Side-chain swaps in a nanobody designed against an ArnR1-like domain

The target is an ArnR1-like winged helix-turn-helix domain-containing protein from a Candidatus Bathyarchaeota archaeon.

Target sequence: MVDGLAGKRRGRIEIMMDILDRASKGMNKTDIGYGANLNLNMVNGYLPLLMKRGLIVRVDGETGDIFRITQKGRKVLKNYREIEKIT

Starting nanobody, numbered sequentially along the chain: QVQLVETGGGLVQAGGSLRLSCVASGGISSIASMGWFRQAPGKERDFVAGIIIIDGSPYYQDSVKGRFTISRDNAKNTVYLQMNSLKPEDTAVYYCKARPNPVDVNVKPKDVWGRGTLVTVSS

Here is the predicted structure of the unmutated complex.
Amino acid sequence: MVDGLAGKRRGRIEIMMDILDRASKGMNKTDIGYGANLNLNMVNGYLPLLMKRGLIVRVDGETGDIFRITQKGRKVLKNYREIEKIT
Amino acid sequence: QVQLVETGGGLVQAGGSLRLSCVASGGISSIASMGWFRQAPGKERDFVAGIIIIDGSPYYQDSVKGRFTISRDNAKNTVYLQMNSLKPEDTAVYYCKARPNPVDVNVKPKDVWGRGTLVTVSS
Repeated sequence: MVDGLAGKRRGRIEIMMDILDRASKGMNKTDIGYGANLNLNMVNGYLPLLMKRGLIVRVDGETGDIFRITQKGRKVLKNYREIEKIT
Repeated sequence: QVQLVETGGGLVQAGGSLRLSCVASGGISSIASMGWFRQAPGKERDFVAGIIIIDGSPYYQDSVKGRFTISRDNAKNTVYLQMNSLKPEDTAVYYCKARPNPVDVNVKPKDVWGRGTLVTVSS
């Protein structure tokens, strides 16, 4: 990815990694949307994909359902961050 | 039909330790997470700790981090809550909960609850 592109939208992988980053702390759907700068329709599209791939799980939180990253998801996020550092 | 039975509750002095066990039996389906909740007299039932079943990843309410440890023995279908450095405010009925994997991510799964086990921490 080339730096300096004004107005560039995030790619699908970048969005997925932003969601995984939020899920590292355990967040409900609404807070994932705010934290990853996504509307609810986008969140509803990405969460099933990430769950099907075993990267996140829906679990109990303090005030309701939250989404938490799995070990597989943490490995994916770690690898993404390492690649990002060298680009 | 899945049933959960908690054991290990009792009376303990502040600073002491207890280990709770939750045994799952019956028609165990794919379970996404198991965990512990507690309810003190006159209060709502609060989340304490959970464990993601597929990979064993634990997570905790902040007030118990460093004092409580959740773990699982897959061979025994048992989840444990090791409670160290107990405080009087930990006094509650502790409930085990299991959450099945949803077939559809848009369908809320039916959670399964145990009957609870009483933990009393005296000062």

All structures and binding outcomes here are computed rather than measured.

1. The Lys108Ala+Asp111Glu variant's predicted affinity is about the same as that of the starting design, which remains the current lead. In CDR3, Lys108 only grazes the target's Arg58 and Asp65, so alanine has little to lose. Glu111 keeps a negative charge near the target's Asp60 and also approaches Asp65, while the binder's Arg99 gains packing against Asp60.

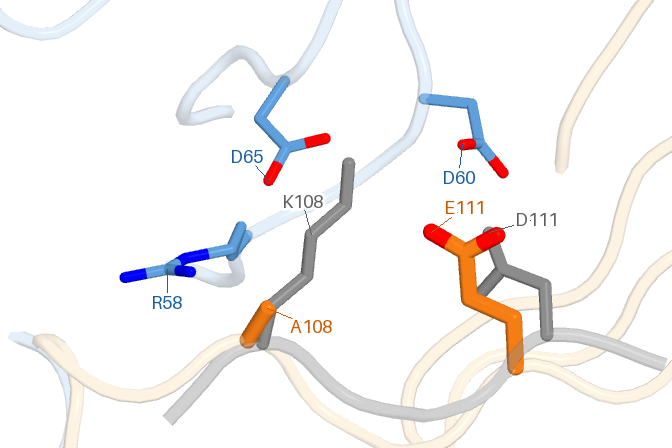
Asp111Glu and Lys108Ala beside target Arg58, Asp60 and Asp65, with old side chains gray, new ones orange and target residues blue. Dashes in these pictures mark polar contacts in a single prediction; some don't hold up in repeat predictions, and the text doesn't count them.

2. The Ala32Leu+Ile52Val+Asp55Thr variant shows greatly reduced binding in the model and cannot be placed reliably. Ala32 in CDR1 and Ile52 in CDR2 only brush the target's strands. Asp55, also in CDR2, rests against target Thr70 and Gln71 and hydrogen-bonds to the Gln71 backbone. The shorter, neutral threonine may not sustain that bond, although any of the swaps could be responsible.

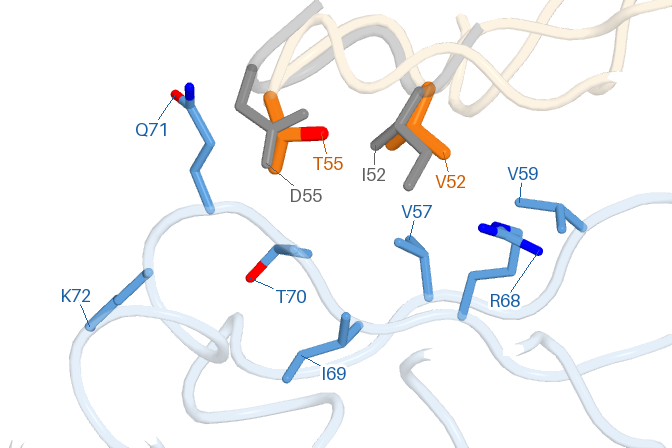
Asp55Thr and Ile52Val, overlaid on the earlier pose, near target Val57, Thr70 and Gln71.

3. For Ile52Leu+Lys108Ser, predicted affinity worsens, and the binding mode becomes uncertain. Ile52 lies lightly against the target's Val57, Val59, Arg68 and Ile69. Since shortening Lys108 is tolerated in the first variant, suspicion falls on leucine, which has isoleucine's volume but branches farther from the backbone.

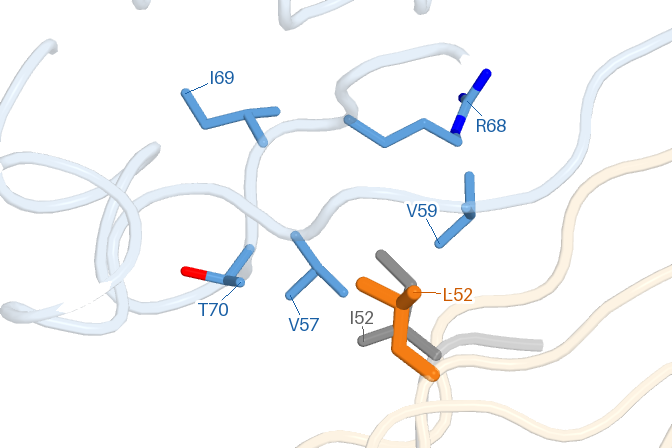
Ile52Leu beside target Val57, Val59, Arg68 and Ile69.

4. With Arg99Glu+Asp104Asn+Lys108Pro installed, the nanobody is expected to be a far inferior binder, with no dependable pose. In the current lead, Arg99 of CDR3 packs against the target's Val59 and forms salt bridges with Asp60 and Asp65. Glutamate would face those carboxylates with a like charge, a plausible cause of the loss. The other two positions have little or no contact to give up.

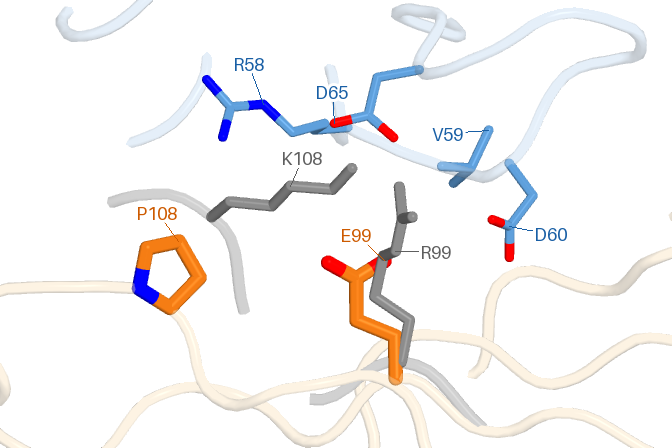
Arg99Glu and Lys108Pro, overlaid on the earlier pose, near target Arg58, Asp60 and Asp65.

5. The computed verdict on Ile52Trp+Asp55Pro+Asp111Thr is much worse, and no clear pose emerges. Threonine removes a negative charge near the target's Asp60, which in principle should help. However, tryptophan adds considerable bulk beside the target's strands, and proline cannot reproduce the Asp55 side chain's hydrogen bonding at target Gln71. Either could outweigh that relief.

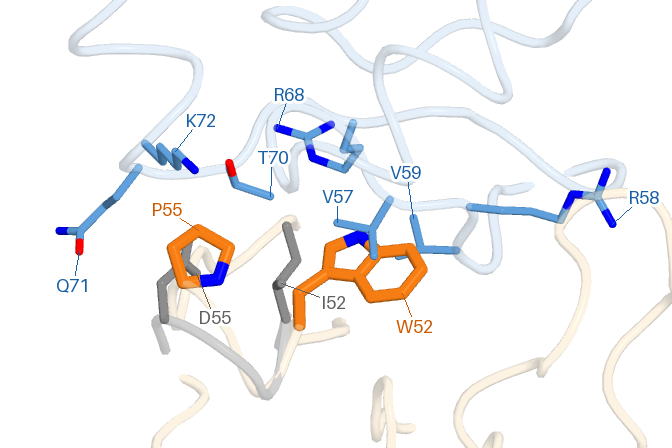
Ile52Trp and Asp55Pro, overlaid on the earlier pose, near target Val57, Val59 and Gln71.

6. Asp55Asn+Lys97Arg+Pro109Asn is predicted to render the binder far less potent, leaving its placement unresolved. Asparagine keeps the shape of Asp55 but would be a weaker hydrogen-bond acceptor for the target's Gln71 backbone. Arginine keeps the charge of CDR3's Lys97 but alters the geometry available for its salt bridge to target Asp60. Pro109 has no stable contact, though it may stiffen the loop.

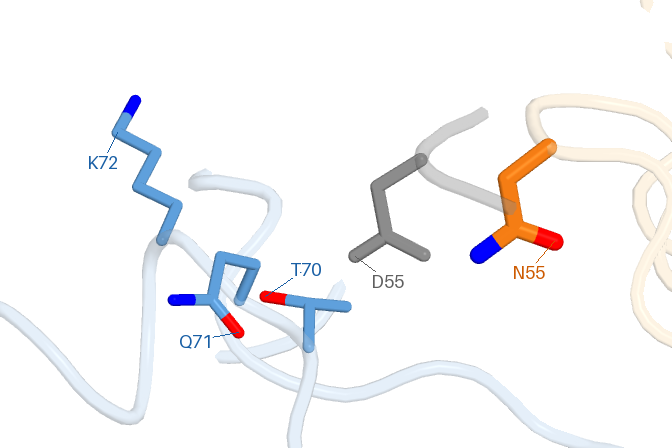
Asp55Asn beside target Thr70, Gln71 and Lys72.

7. The modelled affinity of Ser33Ile+Arg99Lys is far lower than the current lead's, with no trustworthy pose. Both original residues lie against the target's Val59. Isoleucine may crowd the space that the small Ser33 occupies in CDR1. Lysine could in principle still pair with target Asp60 or Asp65, so preserving the positive charge at 99 is not enough to protect this variant.

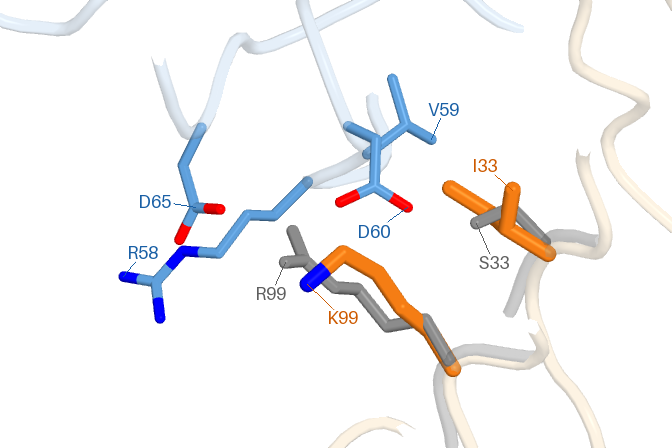
Arg99Lys and Ser33Ile, overlaid on the earlier pose, near target Val59, Asp60 and Asp65.

8. The Ile52Phe+Tyr59Asp variant shows sharply reduced predicted binding and no settled position on the target. The binder's Tyr59, in CDR2, covers the target's Val59 and Arg68. Aspartate gives up that aromatic surface and brings a charge toward target Asp60, while phenylalanine may be too large for position 52.

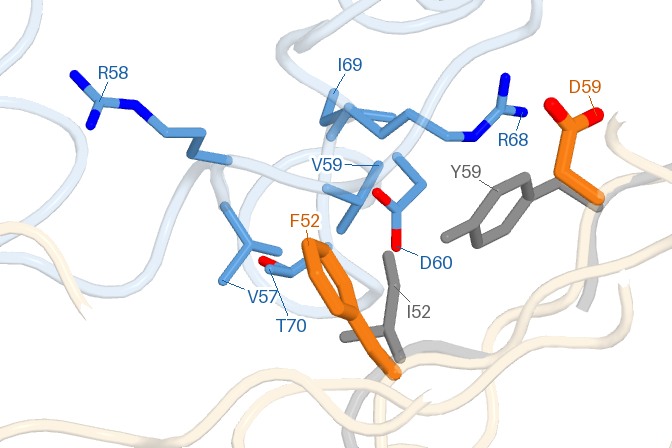
Ile52Phe and Tyr59Asp, overlaid on the earlier pose, near target Val59, Asp60 and Arg68.

9. With Asn101Arg+Asp104Asn, predicted affinity improves, and this variant becomes the current lead. Neither CDR3 position touches the target consistently before or after. The gains appear elsewhere: the binder's Ser57 hydrogen-bonds to target Gln71, its Tyr59 hydrogen-bonds to the backbone of target Asp60, and its Arg99 packs against that same aspartate. A change in loop shape or charge may be responsible, but the contacts do not show how.

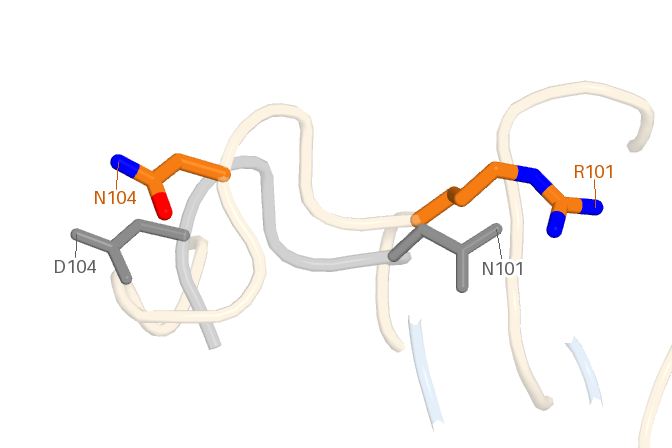
Asn101Arg and Asp104Asn, with no target residue close enough to be drawn.

10. Carrying Ala32Gly+Arg99Leu+Val103Tyr, the nanobody is expected to be a much poorer binder, and its pose is undetermined. Glycine removes a methyl group that skims the target's Val57 and may loosen CDR1. Leucine cannot form Arg99's salt bridges to target Asp60 and Asp65, and tyrosine enlarges a position with no regular contact. This variant cannot separate those effects.

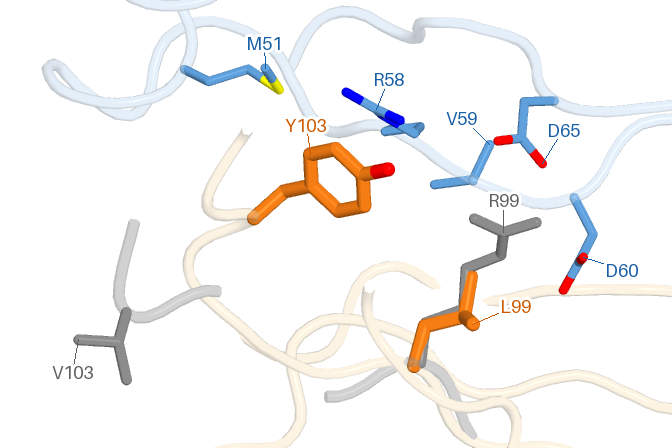
Arg99Leu and Val103Tyr, overlaid on the earlier pose, near target Met51, Val59, Asp60 and Asp65.

11. Pro102Thr+Val103Tyr+Lys108Pro is predicted to bind better and becomes the current lead. Where Val103 makes no lasting contact, Tyr103 lies against Met51 and Lys52 on a target helix, whose long side chains suit an aromatic ring. Thr102 comes just within reach of target Met51 and Arg58. Pro108 forfeits the salt bridge that Lys108 makes with target Asp65 in the previous lead.

Elsewhere, the binder's Ile52 settles against target Val57, and its Arg99 hydrogen-bonds to the target's Val59 backbone, though close to the like-charged Arg58. The binder's Phe47 and Tyr59 lose interactions with target Asp60. The new helix contact is an attractive explanation for the gain, but moving a proline may also reshape CDR3.

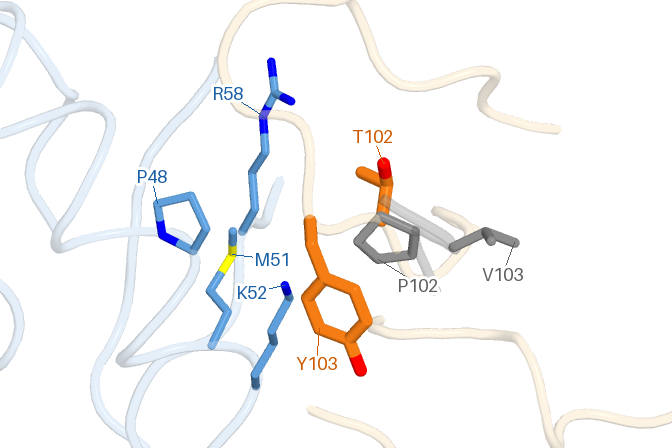
Val103Tyr and Pro102Thr, with the old binder overlaid on the new pose, near target Met51, Lys52 and Arg58.

12. Ile52Tyr+Tyr103Lys is expected to make the binder far less potent, and the model finds no convincing pose. Tyrosine may not fit where Ile52 meets the target's Val57. Lysine removes the ring resting on target Met51 and Lys52 and would put a positive charge beside the latter.

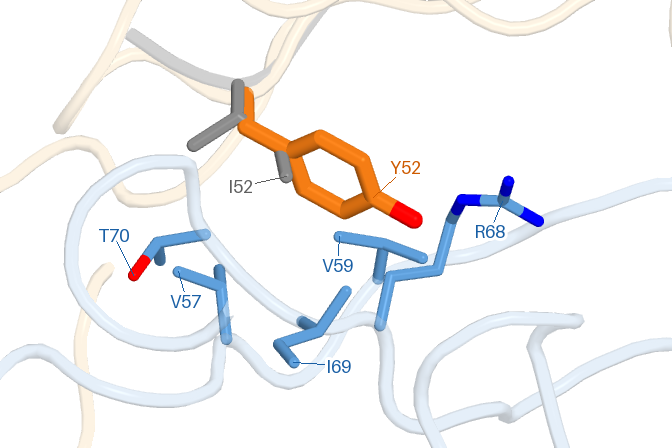
Ile52Tyr, overlaid on the earlier pose, near target Val57, Val59 and Arg68.

13. The predicted affinity of Ile52Thr+Asp55His is far below the current lead's, and its placement is unreliable. Threonine retains isoleucine's branching but offers the target's Val57 a smaller, more polar partner. Histidine replaces the compact carboxylate at the target's Gln71 backbone with a ring, so both CDR2 contacts are probably compromised.

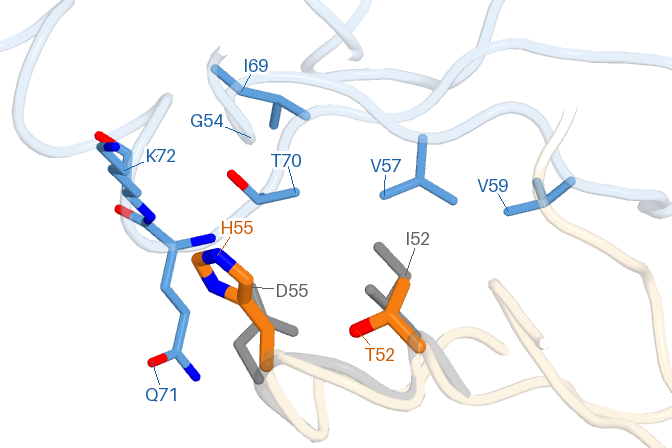
Asp55His and Ile52Thr, overlaid on the earlier pose, near target Val57, Thr70 and Gln71.

14. The Tyr59Ile+Arg99Asn variant shows reduced binding in the model. Ile59 still meets the target's Val59 and Arg68 and adds Ile66. Asn99 touches target Arg58 and hydrogen-bonds to Asp60, but gives up both salt bridges and its contacts with target Val59. The backbone bond from the binder's Val107 to target Arg58 also disappears. New contacts from the binder's Ser33, Phe47 and Ile52 apparently do not compensate, perhaps because a short polar residue at 99 covers the strand poorly.

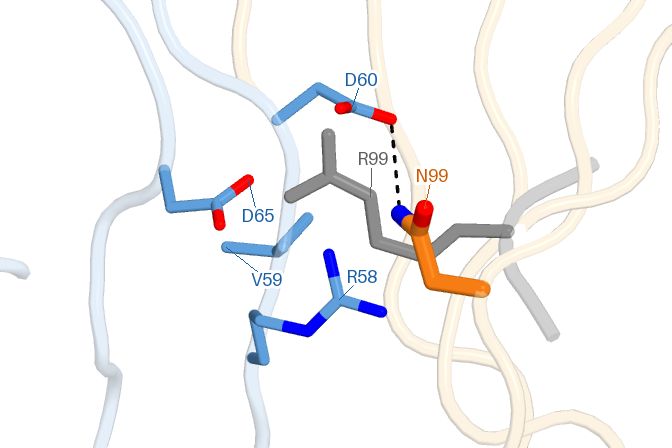
Arg99Asn beside target Arg58, Val59, Asp60 and Asp65.

15. For Asp55Tyr+Pro108Tyr, computed affinity worsens greatly, with no pose that can be trusted. Pro108 makes only glancing contact with the target's Arg58, though it may constrain CDR3. Tyrosine at 55 is probably too long to reproduce aspartate's bond to the target's Gln71 backbone, consistent with the other losses involving this position.

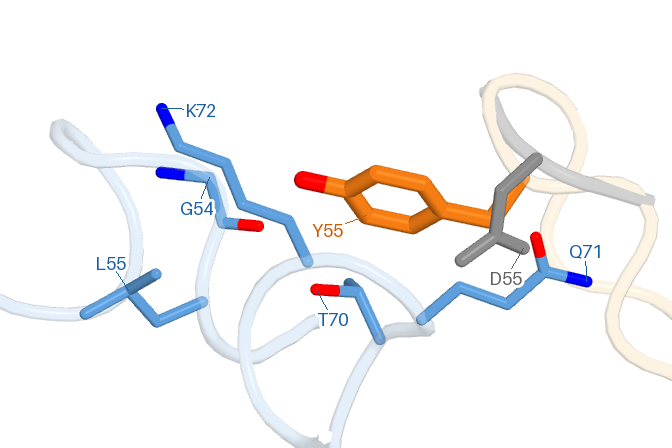
Asp55Tyr, overlaid on the earlier pose, near target Thr70, Gln71 and Lys72.

16. With Ile54Trp+Tyr59Asn+Arg99Tyr in place, the nanobody is predicted to be a far weaker binder without a defined pose. Ile54 in CDR2 has no persistent contact, but the other two positions both cover the target's Val59. Asparagine offers less nonpolar surface there, and a rigid ring at 99 may fit poorly against target Val59 and Asp60.

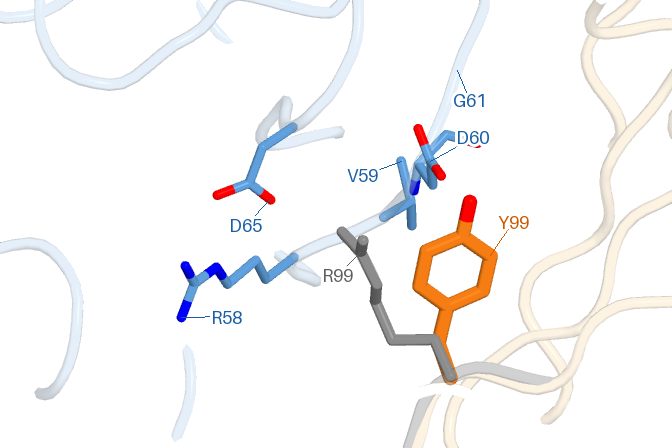
Arg99Tyr, overlaid on the earlier pose, near target Arg58, Val59 and Asp60.

17. The prediction for Ile54Gln+Asp55Ser is much worse, and the complex is again poorly defined. Because Ile54 has no stable target partner, the likelier cause is serine, which is shorter than aspartate and lacks its charge for engaging the target's Gln71 backbone. An effect of glutamine on CDR2 shape cannot be excluded.

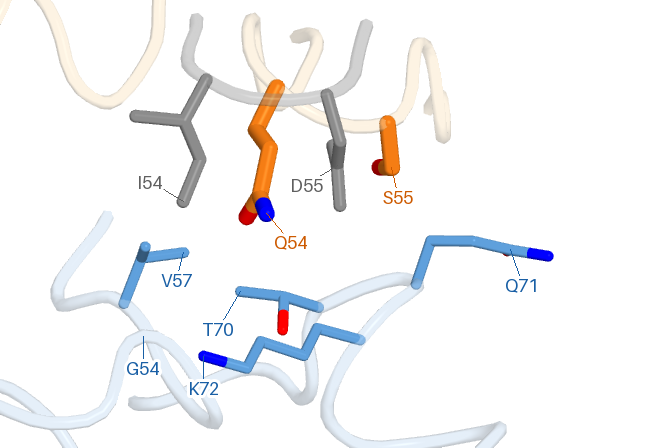
Asp55Ser and Ile54Gln beside target Val57, Thr70 and Gln71.

18. Ala32Gly+Thr102Asp is expected to leave the binder less potent than the current lead. Asp102 turns a marginal contact into a salt bridge with the target's Arg58, and the binder's Phe47 and Val105 gain packing against target Asp60 and Met51, respectively. Gly32 loses only a faint contact with target Arg58. The contacts do not explain the decline, which might reflect a more flexible CDR1 or the cost of stripping water from the new carboxylate.

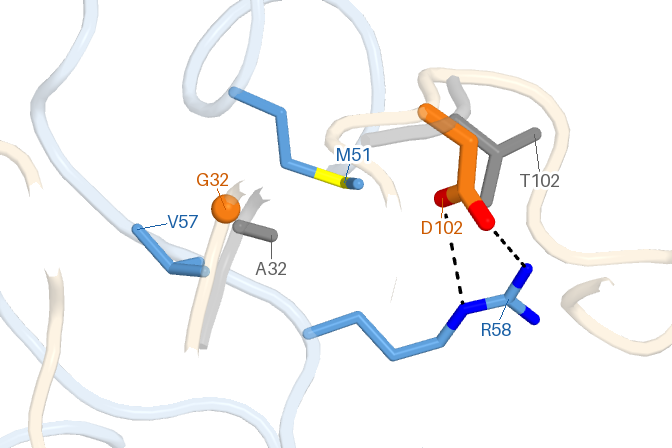
Thr102Asp and Ala32Gly beside target Met51, Val57 and Arg58.

19. The Arg99Leu+Pro100Leu variant's predicted affinity is higher, making it the current lead. Leu99 keeps the packing against the target's Val59 and Asp60. It loses both salt bridges and the bond to the Val59 backbone, but also removes the like charge beside target Arg58. Position 100 stays out of regular contact.

The binder's Ser33 and Tyr59 gain hydrogen bonds to the backbones of target Arg58 and Asp60, respectively. Its Phe47 regains contact with Asp60, and its Asp111 no longer sits close to that residue. Nonpolar coverage at 99 thus seems sufficient in this loop. Because Arg99Leu also appears in the unsuccessful tenth variant, its value probably depends on accompanying residues, possibly including Leu100.

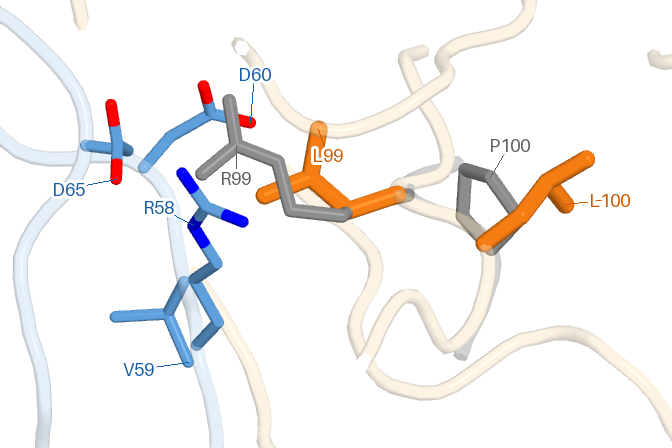
Arg99Leu and Pro100Leu beside target Arg58, Val59, Asp60 and Asp65.

This last variant is the best overall, with a confidently modelled interface and far better predicted binding than the starting design. It carries Arg99Leu+Pro100Leu+Asn101Arg+Pro102Thr+Val103Tyr+Asp104Asn+Lys108Pro, all in CDR3.

Final sequence: QVQLVETGGGLVQAGGSLRLSCVASGGISSIASMGWFRQAPGKERDFVAGIIIIDGSPYYQDSVKGRFTISRDNAKNTVYLQMNSLKPEDTAVYYCKALLRTYNVNVPPKDVWGRGTLVTVSS

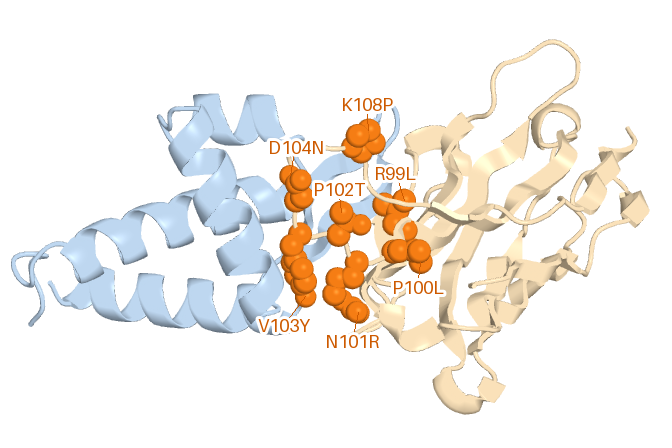
The final complex, with the target pale blue, the binder pale orange and side chains that differ from the start as orange spheres.

The predictions favor a binder that covers the target's strand from Val57 to Asp60 with mostly nonpolar side chains and hydrogen-bonds to its backbone. On the binder, this means a small Ser33, Ile52, an aromatic Tyr59 and an aliphatic Leu99. Framework Phe37 and Phe47 pack against target Asp60, and Lys97 supplies its countercharge. At the target's Gln71, the favored partners are the carboxylate of Asp55 and the hydroxyl of Ser57.

The favored CDR3 also reaches the target's helices. It places an aromatic Tyr103 on Met51 and Lys52, a compact Val105 against Lys29, Asn44, Leu47, Pro48 and Phe67, and a polar Asn106 bonding to Lys29 and Asn44. The backbone at binder positions 104 and 107 holds target Arg58, while Pro109 rests against Arg58 and Asp65.

The predictions argue against replacing the binder's Ile52, Asp55 or Tyr59, against glycine at 32, and against acidic, short polar or aromatic residues at 99, although each of these swaps is tested only alongside others. They also caution against adding salt bridges for their own sake: on this target, the favored designs give up some of them while gaining packing and backbone hydrogen bonds.